The target is a bacterial molybdopterin-binding protein, possibly a single domain of it. The site combines a strand surface and short helical stretches with the surrounding loops, and it offers both hydrophobic and charged side chains.

Target sequence: MMQKLIPLLFLCALVGCASSPSDKGAILIDGDLRHSRQWTAAMIESELASDIRIVNHATRDGAVSLRAIPLSSLVRLAEPRIDDSKKNHALAFAVVVSATDGYSAVFTYDEVVPFRDAPDYVYLAFAEAGGPLPPKYAPARLVLESAKGDARKMYAVDHIRVVDLADSRSAAQP

The binder is a 112-residue nanobody, numbered sequentially along its chain rather than by an antibody scheme.

Starting sequence: EVQLVESGGGLVQAGGSLRLSCVASGISISNSGLAWYRQPPGNERDWVATIIDEYTGYADSVKGRFTVSRDNAKNTLYLQMNSLEPEDTATYYCWDLTKNIWGQGTLVTVSS

A model of the two together, with the target as the first chain:
């Protein structure tokens, strides 16, 4: 016999306490850049609509169609602190992608922000083609286009950190 | 339990060569971004080299002289240092930037 749990949910709806001030669905982008920001799926839909692509992601149980943006779309808008007067300064940049459980992967800047006109490799999927991501995969999935054997794919991504390796402050000691 | 341990430092004459090793234990380096930094006496820690997947990158001051590599089977990061100069004198550290773990450092002294 199931317990009487429904009354509390009903009372919560009347007072409008459903939303939390915490932004659990957000992806933080920060680091050695000018414009740190938290991004939600809704902000991506409204502000980056022209960058949205359908990507197919192979899983052990088949393929899933995802709504994604190139990760370069977020990184370019954040304006990494690249000094164009310094030769090859961009080559000293890395992008650290982290999941909600602390799992992390690292990419070179050039893998994330390819040369002019080169195709994007790293995508951030914020929804399925038919609806939101299942909670297990939220806020985002990292999808690597056509890469075989690249173990840096991940889900539940909530943090993108852009790091200037040549800046001693970015390599802060523990 | 989890640590990075550098070795291979020492005293070497200018123009000489050294190979530094950084052995990881308690973690795998196979999918990590890894870097070498150095701290000259009385100075801040400077970036030397990075290896991420198949990509390698170098500070301008060491390009053409230093080579970073790794052996995933031995769980070891290497730095081959050739044509050493007195200004290469520093304590060299390895860093797993994916897991944010630093080694203890190995001292390299280059004499004129």
């Amino acid at each position: 016999m199931m317990q009487k749990l429904i009354p509390l949910l009903f009372l919560c709806a009347l007072v409008g306490c459903a939303s939390s001030p915490s932004d659990k669905g957000a992806i933080l982008i920060d680091g050695d850049l000018r414009h740190s920001r938290q991004w939600t799926a809704a902000m991506i839909e409204s502000e980056l609509a022209s960058d949205i692509r359908i990507v197919n992601h192979a899983t052990r149980d088949g393929a899933v169609s995802l709504r994604a943006i190139p990760l370069s779309s977020l990184v370019r808008l954040a304006e990494p602190r690249i000094d164009d007067s310094k030769k090859n300064h961009a080559l000293a940049f890395a992008v650290v992608v982290s999941a909600t459980d602390g799992y992390s992967a690292v990419f070179t800047y050039d893998e994330v922000v390819p040369f002019r006109d080169a195709p994007d490799y790293v995508y951030l999927a914020f929804a399925e083609a038919g609806g939101p991501l299942p909670p297990k995969y939220a806020p985002a999935r990292l999808v690597l286009e056509s890469a075989k054997g690249d173990a840096r794919k991940m889900y539940a991504v909530d943090h993108i950190r852009v790091v200037d390796l040549a800046d001693s402050r970015s390599a802060a000691q523990p | 339990e989890v640590q990075l341990v550098e070795s291979g430092g020492g005293l070497v004459q200018a123009g000489g060569s050294l190979r530094l090793s950084c052995v990881a234990s308690g973690i795998s380096i196979s999918n990590s971004g890894l870097a070498w930094y150095r701290q000259p006496p009385g100075n801040e820690r400077d970036w030397v080299a990075t290896i991420i997947d198949e990509y390698t990158g170098y500070a301008d001051s060491v390009k053409g002289r230093f080579t970073v590599s790794r052996d995933n089977a031995k769980n070891t990061l290497y730095l081959q240092m050739n044509s050493l100069e007195p200004e290469d004198t520093a304590t060299y550290y390895c860093w797993d930037l994916t897991k944010n773990i630093w080694g203890q450092g190995t001292l390299v002294t280059v004499s004129s």

All structures and outcomes here are computed predictions, which real binding may not follow. Each variant is compared with the template, the best design up to that point, and every mutation is on the binder.

The first variant is Leu97→Tyr, in CDR3, where leucine rests against target Val106 and Leu165. Predicted binding is far weaker, and the model cannot place the binder reliably. A rigid ring with a polar tip probably fits this aliphatic patch poorly.

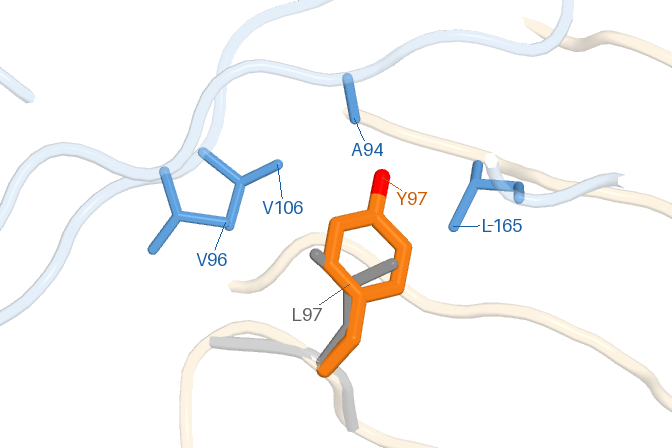
Leu97→Tyr laid onto the template's pose near target Val106 and Leu165, with the old side chain gray, the new one orange and target residues blue. Only one of the repeated predictions is pictured each time, with dashes for its possible hydrogen bonds; some don't hold up in repeat predictions, and the text doesn't count them.

Gly57→His adds a side chain at a CDR2 position with no consistent target contact. This variant scores far above the starting design and becomes the template. The histidine lies against target Leu91 and Thr108, apparently covering surface that glycine leaves unused.

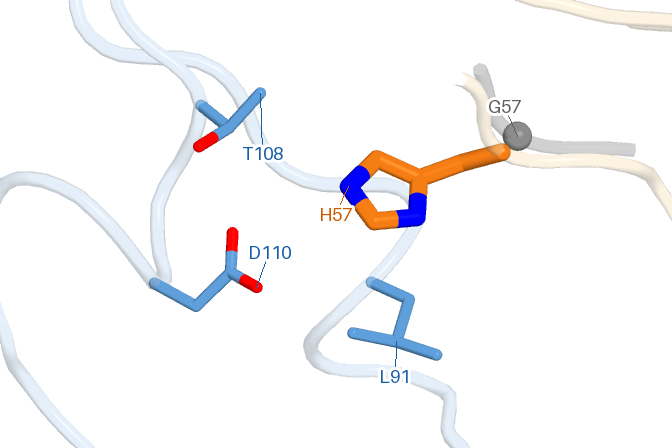
Gly57→His with target Leu91, Thr108 and Asp110.

In Asn31→Asp/His57→Phe/Trp95→Val, the original residues respectively graze target Ala151, meet Leu91 and Thr108, and cover Ala171. The modelled interaction gets much weaker, with no dependable binding geometry. Losing the polar ring at 57 or the broad one at 95 could be responsible, but neither change is isolated.

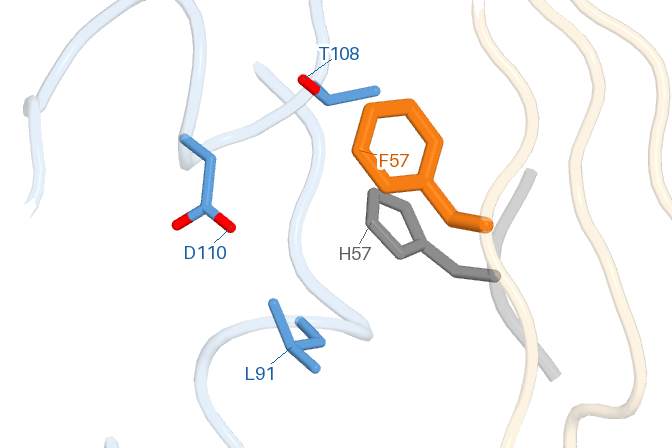
His57→Phe beside target Leu91, Thr108 and Asp110.

Next comes Ile52→Arg/Tyr55→His/Asn100→Asp. In CDR2, Ile52 sits on target Val106, Phe107 and Thr108, and Tyr55 on Thr108 and Glu111; Asn100 in CDR3 has no regular partner. The variant is far inferior by the score, and its placement is uncertain. A long, charged arginine may be hard to accommodate against the strand, though the other mutations could contribute.

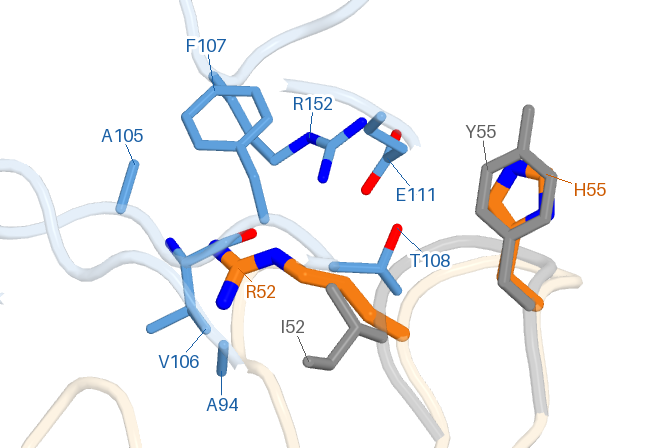
Ile52→Arg/Tyr55→His laid onto the template's pose near target Val106, Phe107, Thr108 and Glu111.

Tyr55→Arg/His57→Asn/Leu97→Met alters the binder's contacts with three target patches: Thr108 and Glu111, Leu91 and Thr108, and Val106 and Leu165. Predicted binding is stronger, and all three mutations are carried forward. Arg55 keeps the tyrosine's partners and forms a salt bridge with Glu111, although it also approaches the target's like-charged Arg152. Asn57 retains only Leu91, while flexible Met97 keeps both hydrophobic partners. The salt bridge is a plausible source of the gain, but the credit belongs to the set.

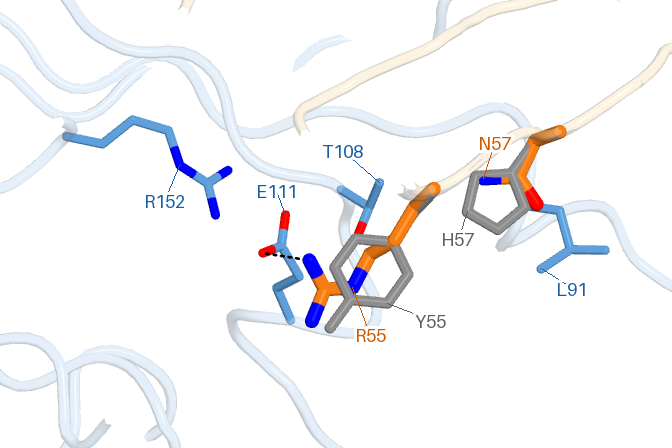
Tyr55→Arg/His57→Asn near target Leu91, Thr108, Glu111 and Arg152, with the old binder laid onto the new pose.

Thr98→Gly removes the side chain from a CDR3 residue whose backbone hydrogen-bonds to target Ser104. It scores below the template. The bond survives and a few contacts appear elsewhere, so the contacts do not explain the loss. Glycine may leave the loop too flexible.

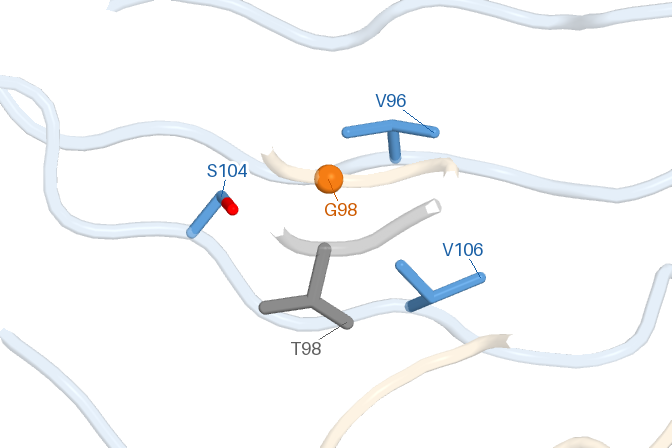
Thr98→Gly with target Val96, Ser104 and Val106.

Ile52→Met/Glu54→Tyr/Asn100→Met changes the residue on the target's Val106–Thr108 strand and two without steady partners. The combination is predicted to impair binding severely, and no trustworthy complex emerges. Methionine is hydrophobic too, so the shape at 52 may matter, but the cause is unresolved.

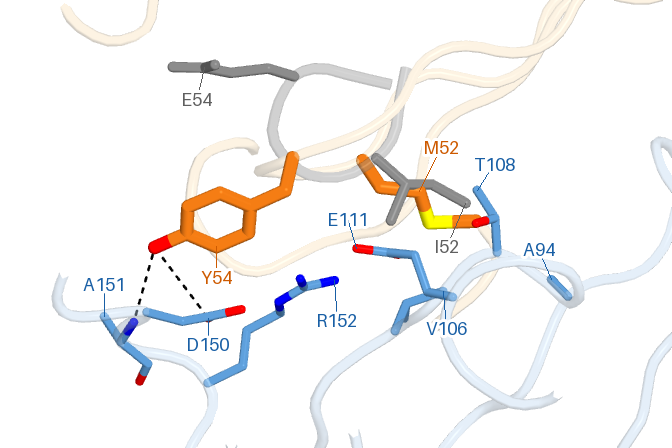
Ile52→Met/Glu54→Tyr near target Val106, Thr108, Glu111 and Asp150.

In Asn31→Asp/Asp53→Arg/Asn57→His, Asn31 starts at the edge of target Ala151 and Asn57 against Leu91. Asp53, in CDR2, forms a salt bridge with target Arg152 but lies near the acidic Glu111 and Asp150. The score is about unchanged, and the template stays. Arg53 pairs with Asp150 and hydrogen-bonds to the Gly149 backbone, while now facing a like charge in Arg152. His57 regains Thr108 and bonds to Asp110, but binder Arg55 loses its bridge to Glu111. Gains and losses seem to cancel.

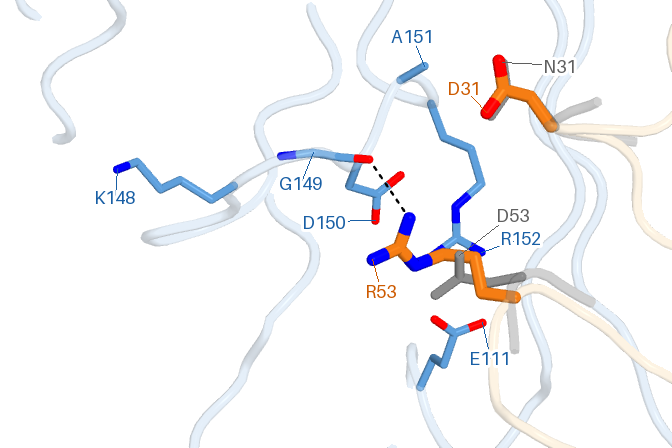
Asp53→Arg/Asn31→Asp with target Gly149, Asp150, Ala151 and Arg152.

Ile52→Glu/Arg55→Ser/Thr98→His replaces the residues that contact the target's Val106–Thr108 strand, Glu111 and Ser104. Predicted binding is much weaker, and the model finds no convincing arrangement. Adding an acid while removing a base probably sits badly beside the target's acidic residues, although His98 may share the blame.

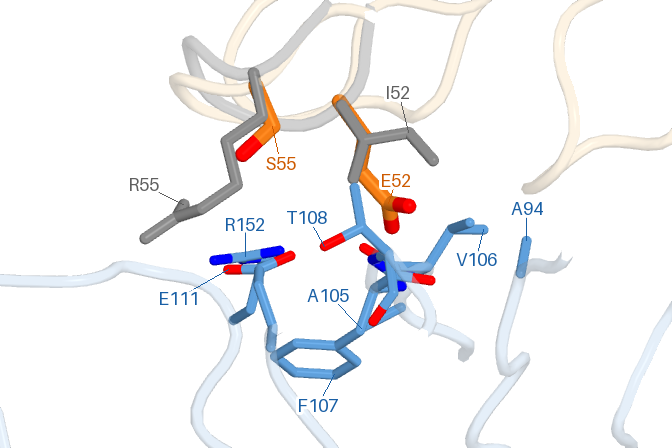
Ile52→Glu/Arg55→Ser laid onto the template's pose near target Val106, Thr108, Glu111 and Arg152.

Asp53→Arg alone reverses the charge that pairs with target Arg152. It scores level with the template and is not retained. The arginine again engages target Asp150 and the Gly149 backbone while lying close to Arg152. Because this loop carries both charges, either sign appears to gain one partner and one repulsion.

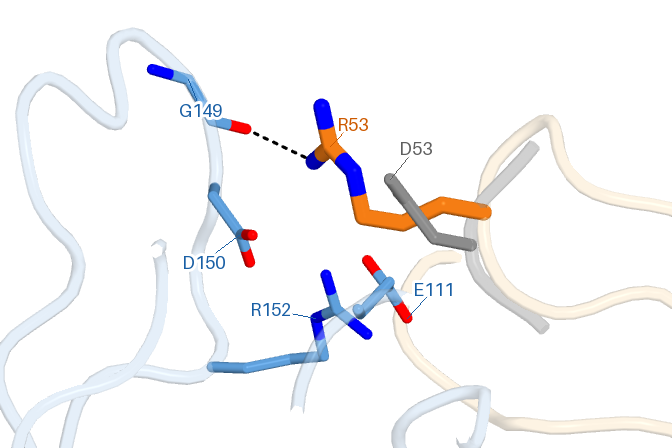
Asp53→Arg with target Glu111, Gly149, Asp150 and Arg152.

Asn31→Phe/Thr50→Gln/Glu54→Ser involves peripheral residues: Asn31 skims target Ala151, Thr50 skims Leu165, and Glu54 has no stable contact. The variant falls far below the template in score. Phe31 and Gln50 make fuller contact with those partners, but the binder shifts position, which suggests that the larger side chains disturb the overall fit.

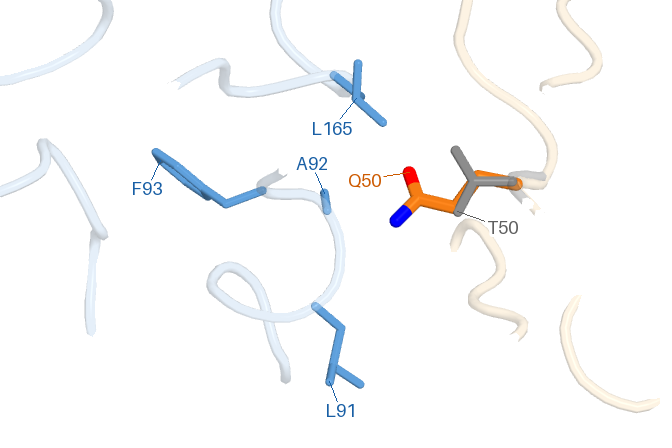
Thr50→Gln among target Leu91, Ala92, Phe93 and Leu165.

With Gly33→Thr/Ile52→Tyr/Asn100→Gly, the changes fall on a CDR1 glycine just within reach of target Val106, the strand-facing isoleucine and an unengaged asparagine. The modelled interaction weakens greatly. Thr33 hydrogen-bonds to the Val106 backbone, while Tyr52 leaves the strand to bond with target Asp150 and Arg152, and the binder moves. The new bonds apparently cannot make up for the altered seating.

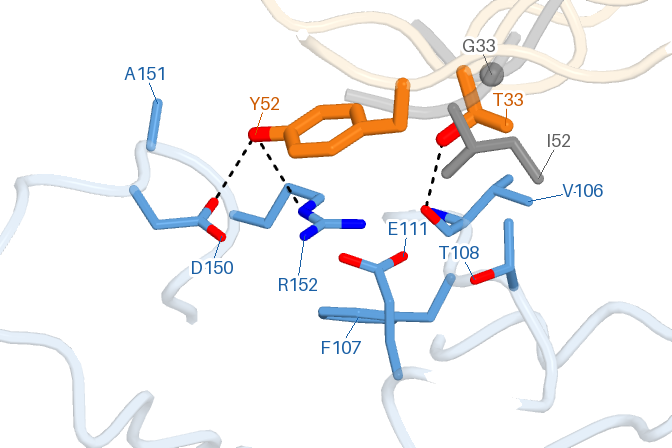
Ile52→Tyr/Gly33→Thr with target Val106, Thr108, Asp150 and Arg152.

Asn31→Ile/Asp53→Ser/Thr98→Tyr replaces residues that brush target Ala151, pair with Arg152 and bond to Ser104. By the score it is much inferior. Ile31 has no lasting contact, Ser53 hardly reaches Arg152, and Tyr98 touches Ser104 without the backbone bond. Framework Glu44 also loses its hydrogen bond to target Ser168. Together, these lost polar links probably account for the drop.

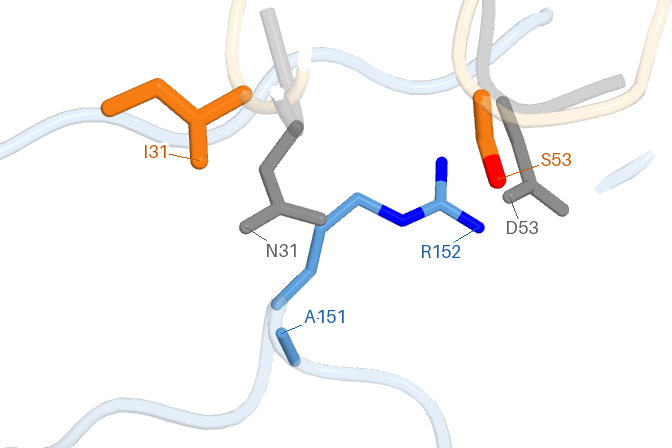
Asp53→Ser/Asn31→Ile beside target Ala151 and Arg152.

Thr50→Ile/Ile52→Trp/Asn57→Trp enlarges the CDR2 residues facing target Leu165, the Val106–Thr108 strand and Leu91. This is predicted to impair binding heavily, and the docking becomes unreliable. Crowding by two tryptophans is a likely explanation.

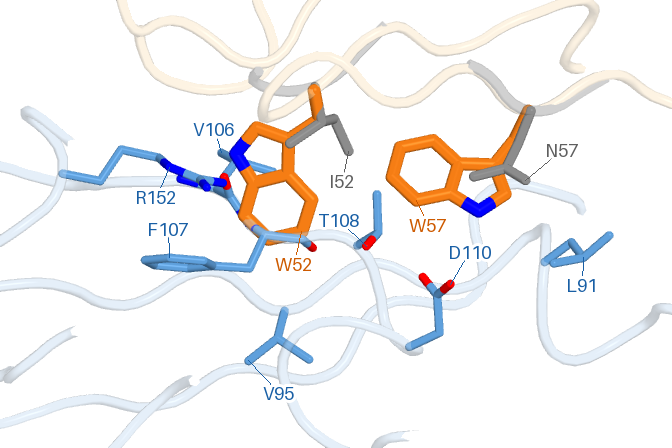
Ile52→Trp/Asn57→Trp laid onto the template's pose near target Leu91, Val106, Phe107 and Thr108.

Ile52→Thr/Asp53→Arg/Asn57→His changes the residues that meet the same strand, target Arg152 and Leu91. The variant is superior by the score and becomes the template. Thr52 keeps Phe107 and Thr108, gives up Val106 and hydrogen-bonds to Glu111. Arg53 engages Asp150 and the Gly149 backbone, now without a close approach to Arg152. His57 covers Leu91 and Thr108 and bonds to Asp110, while binder Arg55 moves its salt bridge from Glu111 to Asp110. Since Arg53 and His57 bring no gain when combined with Asp31 earlier, the small, branched threonine may be what lets this polar network settle, though it is not tested alone.

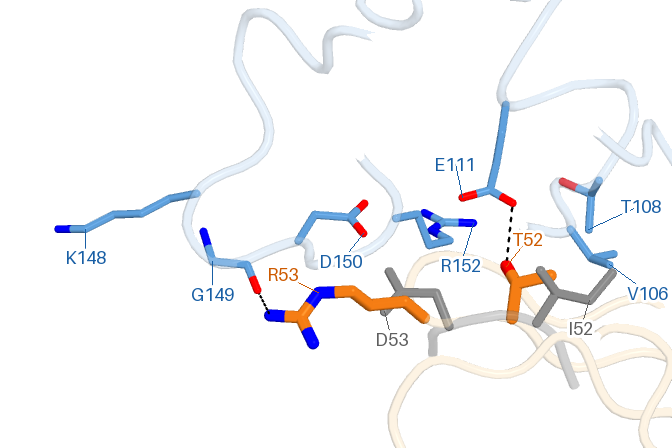
Ile52→Thr/Asp53→Arg with target Thr108, Glu111, Gly149 and Asp150.

Arg55→Tyr restores the starting residue where arginine lies against target Thr108, Asp110 and Glu111 and pairs with Asp110. Predicted binding is far weaker. Tyrosine touches the same residues but cannot form the salt bridge, which suggests that positive charge matters here in this template.

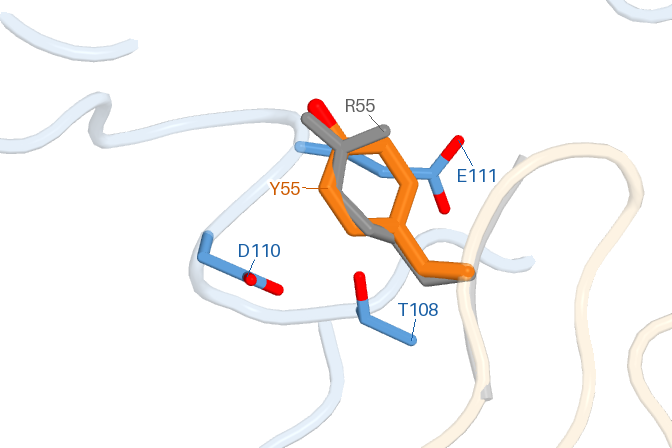
Arg55→Tyr with target Thr108, Asp110 and Glu111.

The best design overall carries Ile52→Thr/Asp53→Arg/Tyr55→Arg/Gly57→His/Leu97→Met. It scores far above the starting design, and its interface is modelled with confidence.

Final sequence: EVQLVESGGGLVQAGGSLRLSCVASGISISNSGLAWYRQPPGNERDWVATITRERTHYADSVKGRFTVSRDNAKNTLYLQMNSLEPEDTATYYCWDMTKNIWGQGTLVTVSS

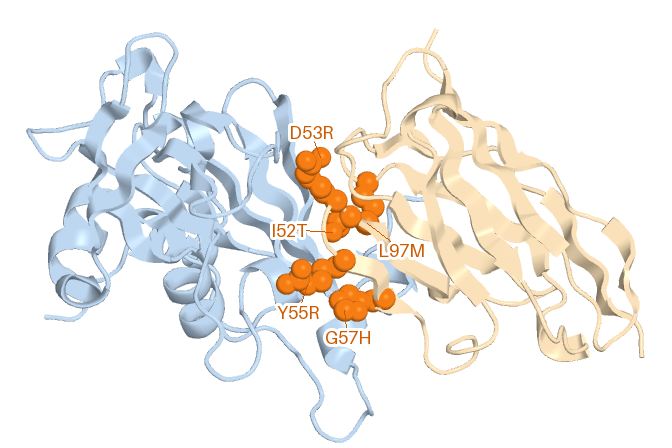
The final complex, with the target pale blue, the binder pale orange and side chains that differ from the start as orange spheres.

For this target, the predictions favor a CDR2 that complements the acidic patch at Asp110 and Glu111. That means arginine at binder position 55, histidine at 57 reaching across to target Leu91 and Thr108, and a compact, branched residue at 52, with threonine in the best combination. Position 53 tolerates either aspartate or arginine beside the target's mixed-charge loop. In CDR3, the predictions favor leucine or methionine at 97 against target Val106 and Leu165, and threonine at 98 beside Ser104. Binder Tyr37, Trp47, Trp95 and Trp102 supply aromatic cover over target Ala92, Leu165 and the Ala171–Pro174 loop, although only Trp95 is varied, and only in combination.

The clearest things to avoid are tyrosine at 97, glycine at 57 or 98, and a return to tyrosine at 55 once the polar network is in place. Long, aromatic or charged residues at 52 also accompany large predicted losses, always alongside other mutations. Extra contacts that come with a displaced binder are not favored.